The target is a VapC9 PIN-like domain-containing protein from Archaea.

Target sequence: MTQQIIIDACGWVAIIDAGINFEIELEHLLGNFELIVLPEITKELEKLNLKRARKNSLLLDLLAKKSNAIDYISHDLRHTDDIIYDLALNQNLAVLTVDKNLKMRLFKSGIDVIEVVQNNHLKLIEGL

Starting nanobody, numbered sequentially along the chain: QVQLQESGGGLVQAGGSLRLSCAASGTDFSDNNFGWYRQAPGKERELVAGIRRNGRTDYADSVKGRFTISRDNAKNTVYLQMNSLKPEDTAVYYCAVAEGRLIRSPSQVDYWGQGTQVTVSS

In silico complex, binder last:
């Protein structure tokens, strides 16, 4: 059984800046897993990475190597948070994010959330 | 410390049914995820069924449609209803608990029960 996880841009930034070994920690929390990345998130990360010094890179080649990109058609949704929420709900995915509003929204809808905690590790918050 | 006590194992003919129980103590039962694993002689321990704190369940393909995991939070007990039993279901069945993690592999388990033998004769 493999858990699919959507990661948003702020989640990836938090993992990289904290120096978290996300593969070890995600396997510990979820077992076998698969990272899912939306094109909108990839574009956002590319913009953020351009503002960074080379030594503080967001390691986007690593993300691309370790994730699967998917196209998700959301005709009525414009904001990335809404697209992530809709995809997670319809396909029973977990979401890795540090956005407090998105976390609460996901939690209340029974969607599992992975968060970065201040001790530089990942924590699973199981949906209601 | 957390203790898991399995019961309900035994000898049964193929096509028969058994219900396993796992009584848990020493932990906040409603906050935890539980699972049933089994180990046949000479084989590795494998996940049979898992149940999450919110009631969601998962099953190994080999038992889907025949086994049902459930939980009773008031009694701090997890159950495994096993129907249409086959000789290949013969194994020691272990209750397992994880806190803050999903139960999908043995490495995610915090505590194991002692096990209960299930033997299915033809």
């Amino acid at each position: 059984m493999t858990q699919q996880i959507i990661i948003d841009a702020c989640g990836w930034v938090a993992i990289i800046d904290a120096g978290i070994n996300f593969e070890i920690e995600l396997e510990h929390l979820l077992g076998n897993f698969e990272l899912i990345v939306l094109p909108e998130i990839t574009k956002e990360l590319e913009k953020l990475n351009l503002k960074r010094a080379r030594k503080n890179s967001l390691l986007l080649d690593l993300l691309a190597k370790k994730s699967n990109a998917i196209d998700y058609i959301s005709h009525d949704l414009r904001h990335t948070d809404d697209i992530i929420y809709d995809l997670a709900l319809n396909q029973n995915l977990a979401v890795l994010t540090v956005d407090k509003n998105l976390k609460m929204r996901l939690f209340k809808s029974g969607i599992d959330v992975i968060e970065v905690v201040q001790n530089n590790h990942l924590k699973l918050i199981e949906g209601l | 410390q957390v203790q898991l006590q399995e019961s309900g194992g035994g000898l049964v003919q193929a096509g028969g049914s058994l219900r396993l129980s796992c009584a848990a103590s020493g932990t906040d039962f409603s906050d935890n995820n539980f699972g049933w694993y089994r180990q046949a002689p000479g084989k590795e321990r494998e996940l049979v069924a898992g149940i999450r704190r919110n009631g969601r369940t998962d099953y190994a393909d080999s038992v889907k449609g025949r086994f049902t995991i459930s939980r009773d939070n008031a009694k701090n007990t997890v159950y495994l209803q096993m129907n249409s039993l086959k000789p290949e279901d013969t194994a020691v069945y272990y209750c397992a608990v994880a806190e803050g993690r999903l139960i999908r592999s043995p490495s995610q388990v915090d505590y194991w029960g002692q096990g209960t033998q299930v033997t299915v004769s033809s």

Every structure and every change in binding here comes from a computer prediction, not from a measurement in the lab.

## Round 1: Ser105Gly

We begin in the binder's CDR3 loop with Ser105Gly, removing a serine that has no lasting contact with the target. The predicted outcome for binding is an improvement, and this design becomes our reference, the best so far.

Glycine makes no lasting contact either, and binder Gln108 loses its hydrogen bonds to the backbone of target His28 and Leu29. The contacts don't explain the gain, though glycine may let the loop bend more comfortably.

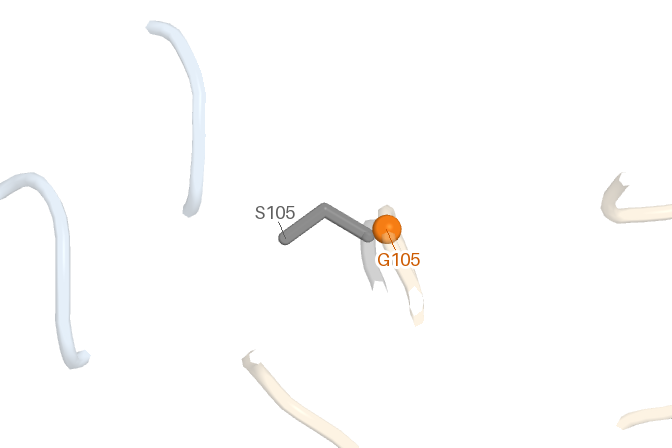
Ser105Gly, with no target residue near enough to draw; close-ups show the old side chain in gray, the new in orange and target residues in blue. Only one of the repeated predictions is pictured each time, with dashes for its possible hydrogen bonds; the text follows the consensus of the predictions, so the two can differ.

## Round 2: Asp58Glu and Glu99Ile

Next come Asp58Glu and Glu99Ile together. Asp58, in CDR2, rests against target Met1, while Glu99, in CDR3, has no regular partner on the target. Predicted binding after the pair: improved. Both mutations join the reference.

Glu58 still rests against Met1, and Ile99 finds no partner. The contacts offer no explanation, and we can't credit either mutation alone.

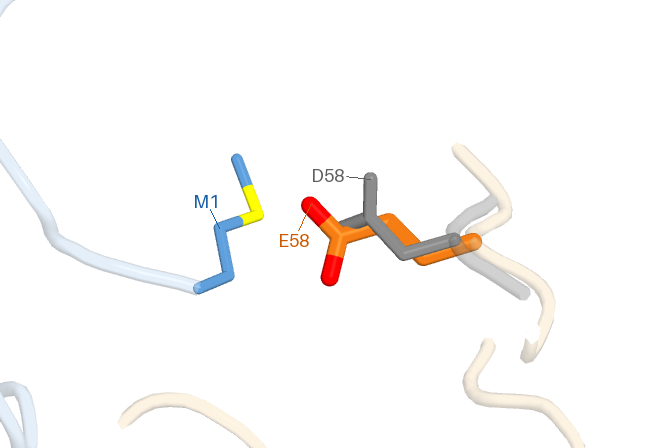
Asp58Glu beside target Met1.

## Round 3: Arg104Met

Arg104Met replaces a CDR3 arginine that also lies against target Met1. Modelled binding under this mutation is severely impaired, so we keep the reference.

The prediction gives no reliable placement for the binder. Methionine is long and flexible too, which suggests that what it lacks is arginine's charged, hydrogen-bonding tip.

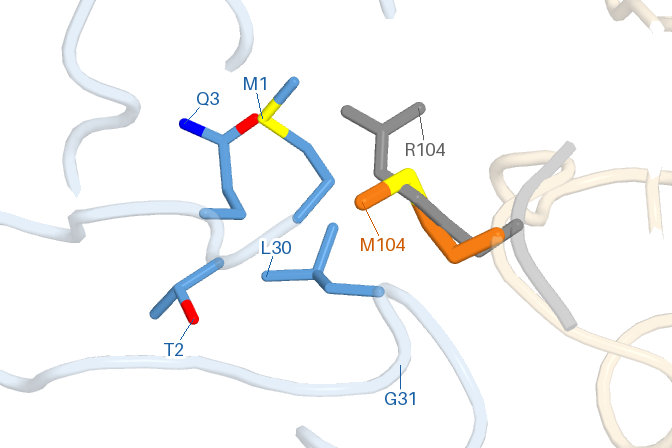
Arg104Met with target Met1, Thr2, Gln3, Leu30 and Gly31.

## Round 4: Asn33Leu

In CDR1, Asn33 donates a hydrogen bond to target Glu126. It is Asn33Leu whose consequences we follow here: predicted binding worsens sharply.

No convincing complex emerges. Leucine is about the size of asparagine, but its side chain cannot hydrogen-bond, so it probably leaves the target's carboxylate facing a greasy surface.

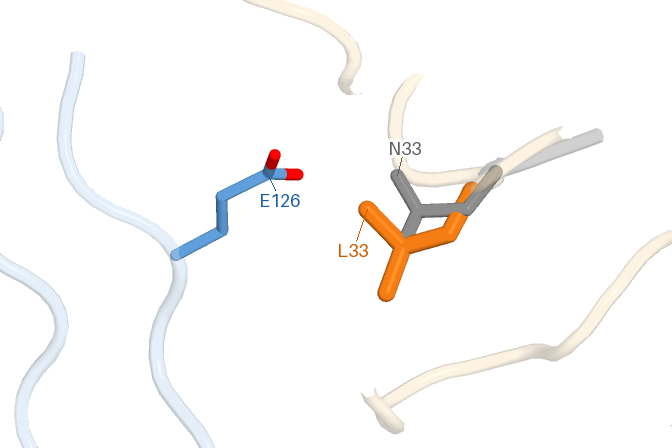
Asn33Leu next to target Glu126.

## Round 5: Asn54Leu

Asn54, in CDR2, only grazes Gly127 and Leu128 at the target's C-terminus. Relative to the reference, Asn54Leu makes the computed interaction much weaker.

The leucine does settle against Leu128, but binder Arg53 loses its packing against target Glu126. The new hydrophobic contact may draw the loop away from a more useful position.

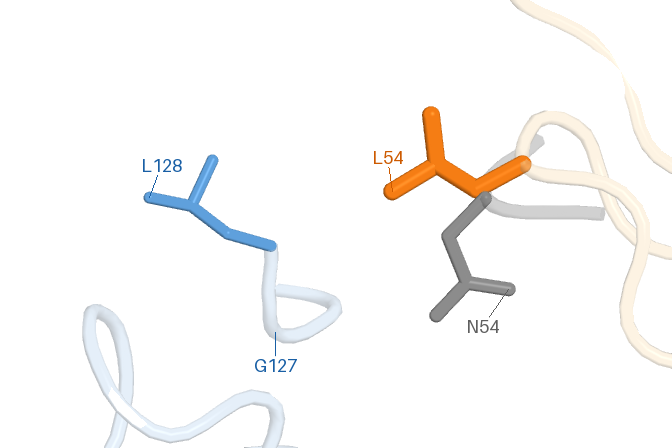
Asn54Leu with target Gly127 and Leu128.

## Round 6: Arg53Ile and Leu102Pro

Now we pair Arg53Ile with Leu102Pro. In CDR2, Arg53 lies along target Glu126 and hydrogen-bonds to its backbone. In CDR3, Leu102 nestles against target Leu30 and Leu124 and bonds backbone to backbone with target Leu29. On this prediction, the pair would make binding far weaker.

The binder can't be placed with confidence. Proline has no backbone NH to donate and could disrupt the pairing with Leu29, but losing Arg53 may matter as well.

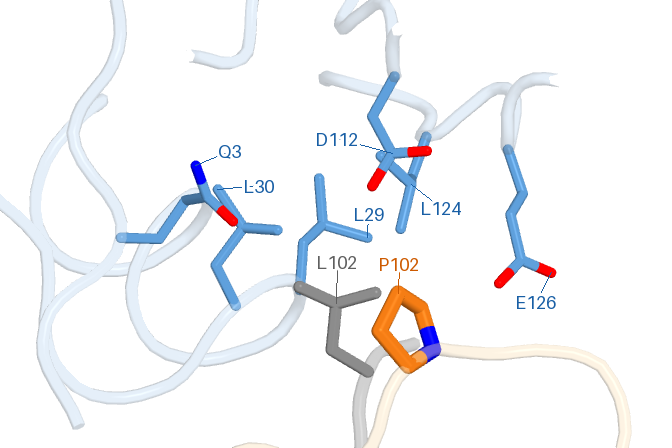
Leu102Pro among target Gln3, Leu29, Leu30, Asp112, Leu124 and Glu126.

## Round 7: Arg104Gln

We return to the arginine beside target Met1 and make another change to the binder: Arg104Gln. The expected outcome for binding is a decline.

Gln104 sits against target Leu30 and Gly31 instead of Met1. The setback is smaller than with methionine, so a polar tip may supply part of what arginine offers.

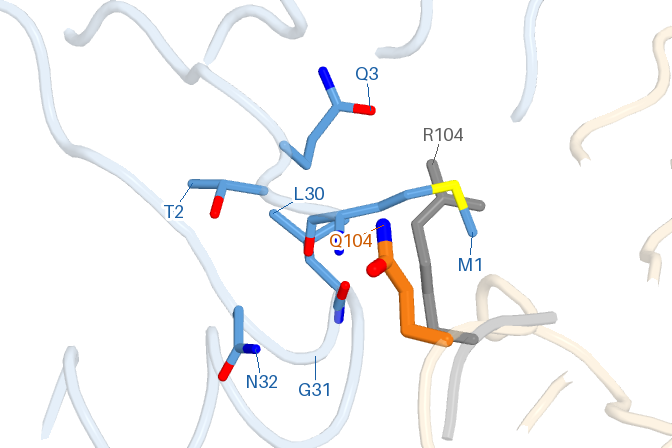
Arg104Gln with target Met1, Leu30, Gly31 and their neighbors.

## Round 8: Leu102Phe

Leu102Phe enlarges the binder residue that meets target Leu30 and Leu124 and pairs with the backbone of Leu29. Computed binding after this mutation: reduced.

Phenylalanine keeps all those contacts and also reaches target Gln3 and Asp112. So touching more of the target need not help. The ring may crowd the site, or shield those polar groups from water without offering a hydrogen bond in return.

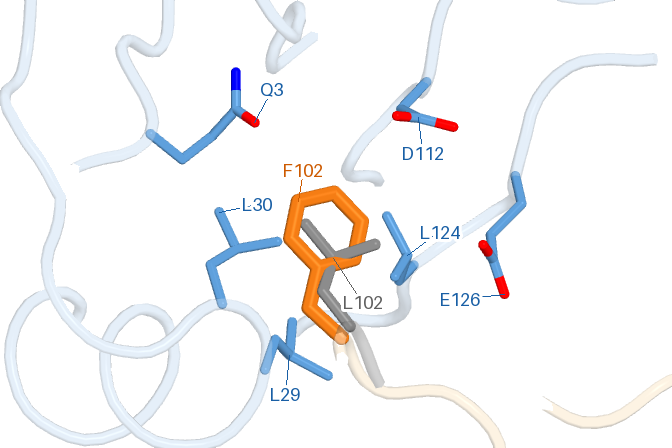
Leu102Phe among target Gln3, Leu29, Leu30, Asp112, Leu124 and Glu126.

## Round 9: Arg53Tyr and Gly100Thr

Arg53Tyr changes the binder arginine that lies along target Glu126 and bonds to its backbone. With it comes Gly100Thr, at a CDR3 glycine that brushes target Leu29 and Leu124. Predicted binding under the pair is greatly impaired.

We get no dependable complex to inspect. Removing a positive charge near acidic residues could hurt, as could a branched side chain in place of glycine, and this round can't separate them.

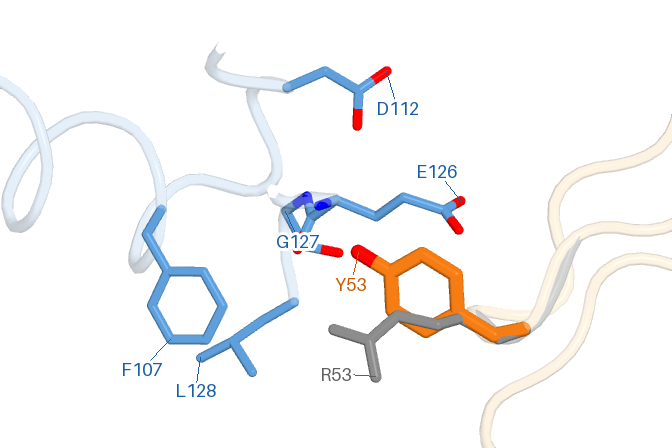
Arg53Tyr, laid onto the earlier design's pose, with target Phe107, Asp112, Glu126, Gly127 and Leu128.

## Round 10: Asn33His and Arg56Lys

Binder Asn33 hydrogen-bonds to target Glu126, while Arg56, in CDR2, just reaches target Asn92. It is Asn33His with Arg56Lys that we consider now: modelled binding worsens markedly.

The binder's position is left uncertain. Histidine's ring may be unable to reproduce the asparagine's hydrogen bond, which would fit the leucine result, though we can't rule out a cost from Arg56Lys.

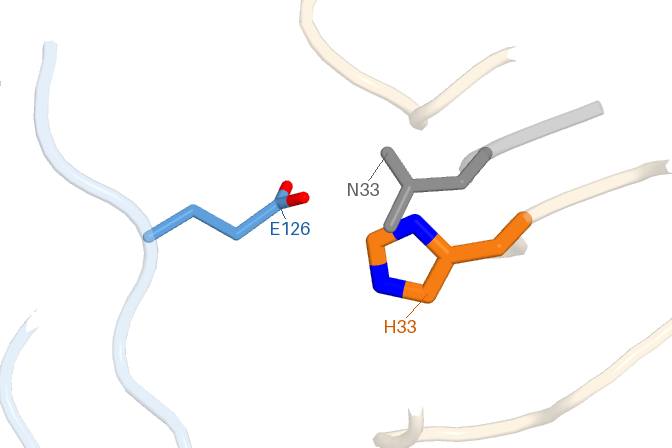
Asn33His next to target Glu126.

## Round 11: Leu102Arg

Leu102Arg puts a charge where the binder meets target Leu29, Leu30 and Leu124. Relative to the reference, it makes the predicted interaction far weaker.

No trustworthy arrangement appears. The likely trouble is that arginine must give up water to sit among leucines that cannot compensate its charge.

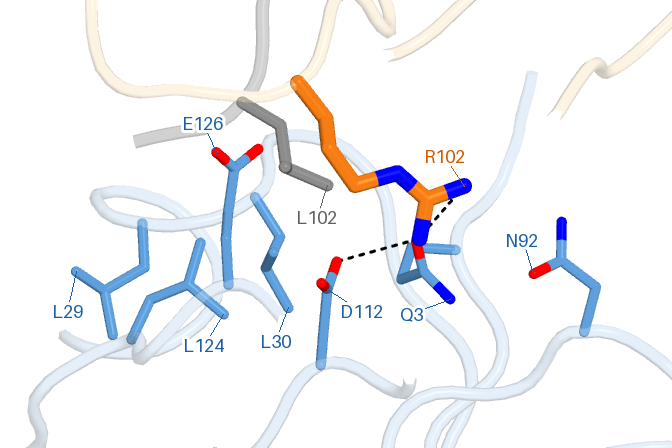
Leu102Arg with target Leu29, Leu30, Asp112, Leu124 and nearby residues.

## Round 12: Gly100Glu

Gly100Glu adds an acidic side chain where the binder only skims target Leu29 and Leu124. On this prediction, binding would be about the same, and the reference keeps its glycine.

Glutamate skims those same residues, plus target Lys123, without forming a salt bridge. There seems to be room for it, but little for it to gain.

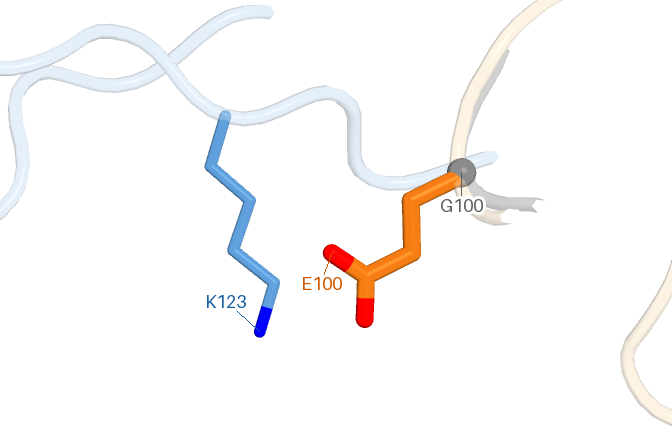
Gly100Glu near target Lys123.

## Round 13: Arg101Leu

In CDR3, Arg101 hydrogen-bonds to target His28 and leans on both His28 and Leu29. We make the mutation Arg101Leu. The computed outcome for binding is a steep decline.

The complex is too uncertain for us to read new contacts. Arginine probably does double duty, packing with its stem and bonding with its tip, and leucine has neither the reach nor the polar end.

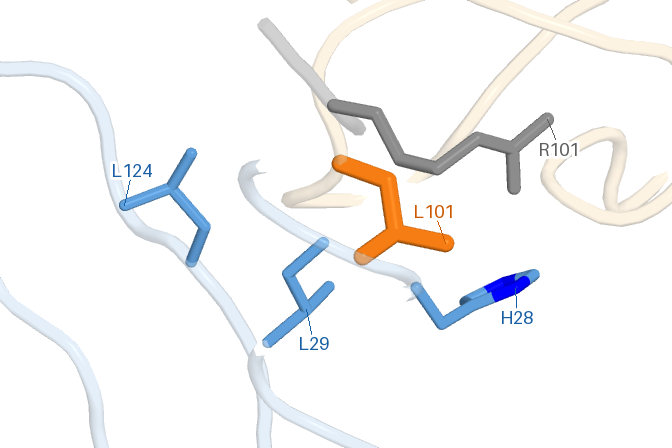
Arg101Leu with target His28, Leu29 and Leu124.

## Round 14: Arg52Tyr

Arg52Tyr replaces the CDR2 arginine that forms salt bridges with target Asp112 and Glu126. Expected binding after the mutation: reduced.

Tyrosine makes only glancing contact with Glu126. Meanwhile binder Arg56 takes up a salt bridge with Asp112, and binder Leu102 gains contact with target Gln3. That rearrangement may soften the loss, but this acidic patch appears to favor a positive charge at position 52.

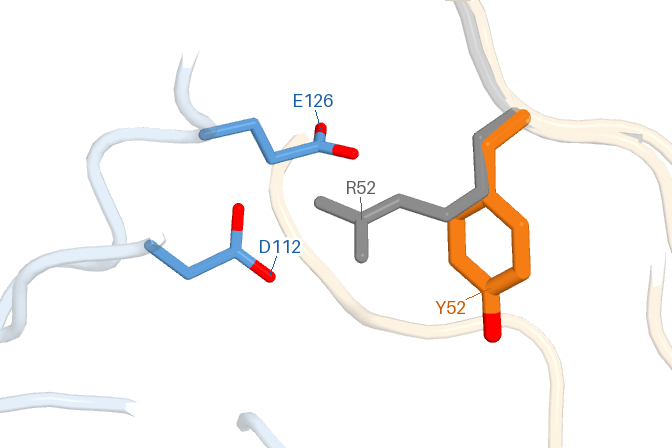
Arg52Tyr with target Asp112 and Glu126.

## Round 15: Leu102Arg and Arg104Ser

Here Leu102Arg comes with Arg104Ser. Binder Leu102 meets target Leu29, Leu30 and Leu124, and binder Arg104 lies against target Met1. Modelled binding under the combination is heavily impaired.

Again there is no credible placement. Leu102Arg was very costly alone, so we learn that serine doesn't rescue it, but little about serine's own effect.

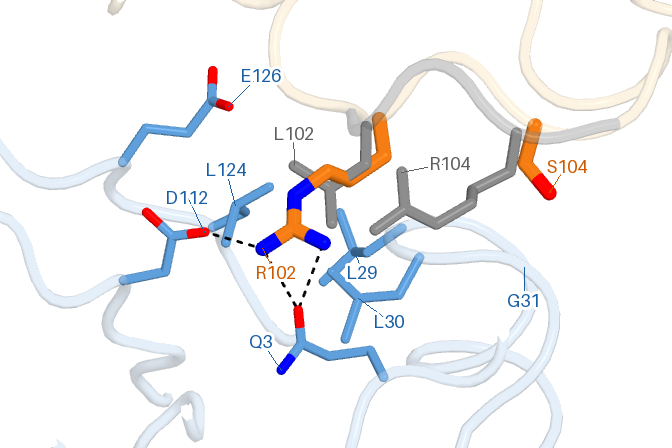
Leu102Arg and Arg104Ser with target Gln3, Leu29, Leu30, Gly31, Asp112, Leu124 and Glu126.

## Round 16: Asn33Lys and Ser107Thr

Binder Asn33 has its hydrogen bond to target Glu126, and Ser107, in CDR3, lightly touches target Glu27. It is Asn33Lys with Ser107Thr that we follow this time: predicted binding worsens.

Lys33 forms a salt bridge with Glu126, but binder Arg52 loses its own, and Thr107 remains marginal. Binder Asn54 gains a hydrogen bond to the backbone of target Leu128, and binder Leu102 reaches target Gln3. Lysine may be competing with Arg52 for the same carboxylate, although neither mutation is tested alone.

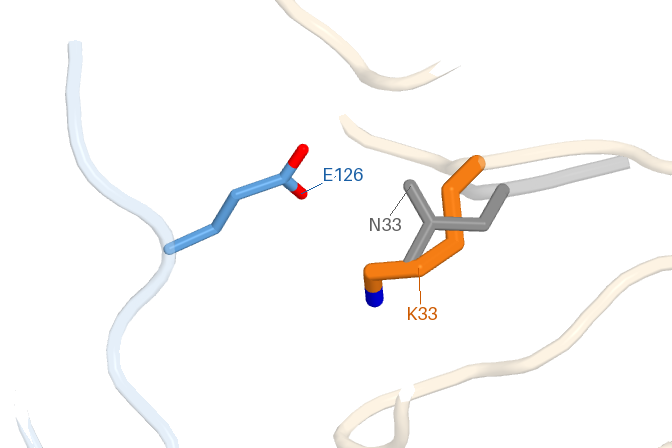
Asn33Lys next to target Glu126.

## Round 17: Gln108Asn

In the reference, Gln108 of CDR3 hydrogen-bonds to the backbone of target Glu27. Gln108Asn shortens that side chain by one carbon. Relative to the reference, it makes the predicted interaction much stronger, and we carry it forward.

Asn108 bonds to the backbone of both target Glu27 and His28, and binder Arg101 gains a bond to the His28 backbone too. The shorter amide probably sits at a better distance from this helical stretch, with less flexibility to lose on binding.

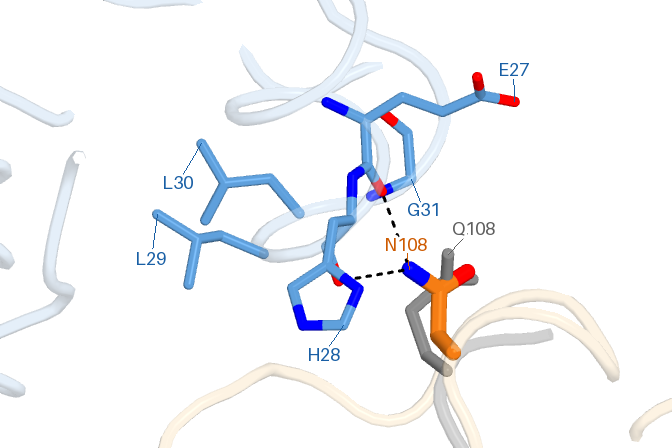
Gln108Asn with target Glu27, His28, Leu29, Leu30 and Gly31.

## Round 18: Asn108Ser

Asn108Ser trims the same binder position further, replacing the amide that bonds to the backbone of target Glu27 and His28. On this prediction, binding would be far weaker, so asparagine stays.

Serine holds no lasting contact. Binder Arg101 loses its bond to the His28 backbone, and binder Arg104 trades its packing against target Gly31 for a hydrogen bond to the backbone of target Leu30. Serine is probably too short to support this network.

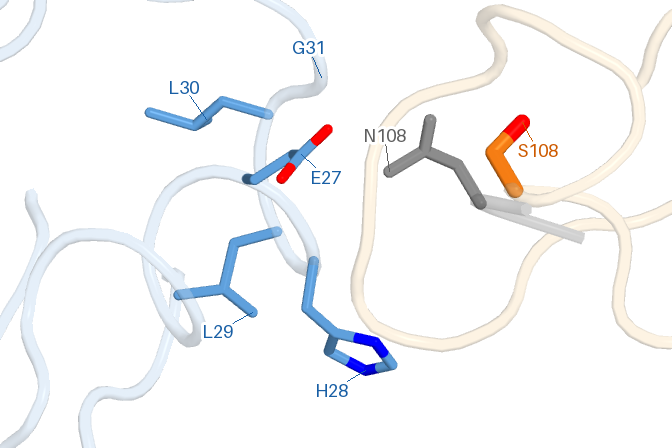
Asn108Ser with target Glu27, His28, Leu29, Leu30 and Gly31.

## What this target wants

The best design overall comes from round 17. It carries Asp58Glu, Glu99Ile, Ser105Gly and Gln108Asn, has a confidently modelled interface, and is predicted to bind far better than the starting nanobody.

Final sequence: QVQLQESGGGLVQAGGSLRLSCAASGTDFSDNNFGWYRQAPGKERELVAGIRRNGRTEYADSVKGRFTISRDNAKNTVYLQMNSLKPEDTAVYYCAVAIGRLIRGPSNVDYWGQGTQVTVSS

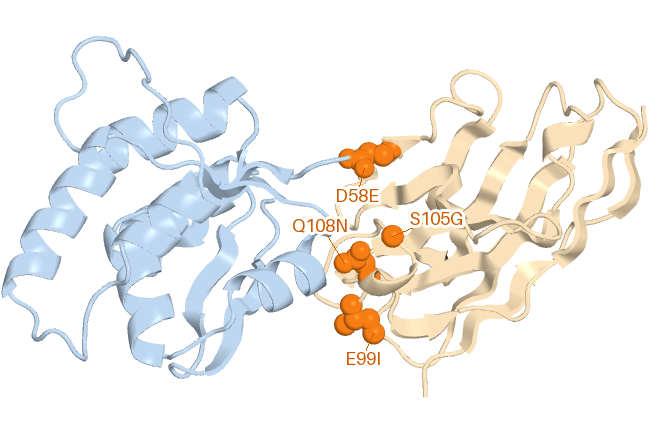
The whole final complex, with the target in pale blue, the binder in pale orange and the side chains that differ from the start as orange spheres.

The predictions favor a binder that engages two patches. The first is the target's helical stretch from Glu27 to Leu30, together with Leu124. Here they favor a medium-sized hydrophobic leucine at binder position 102, its backbone paired with target Leu29, over a ring or a positive charge. Around it, they prefer long, polar-tipped arginines at 101, against target His28 and Leu29, and at 104, against target Met1 and Gly31. At 108, asparagine is favored over both the longer glutamine and the shorter serine.

The second patch is acidic, formed by target Asp112 and Glu126. The predictions favor binder Arg52 for the salt bridges and Asn33 as a small, neutral hydrogen-bond donor. Binder Arg53 lies against Glu126, and binder Arg56 bonds to the backbone of target Gly110, though neither is tested alone.

They argue against hydrophobic replacements like those tried at binder positions 33, 54, 101 and 104, and against new contacts that displace existing ones around Glu126. The room for change appears to lie in lightly engaged or noncontacting positions such as 58, 99, 100 and 105, and in matching a polar side chain's length to the target's backbone.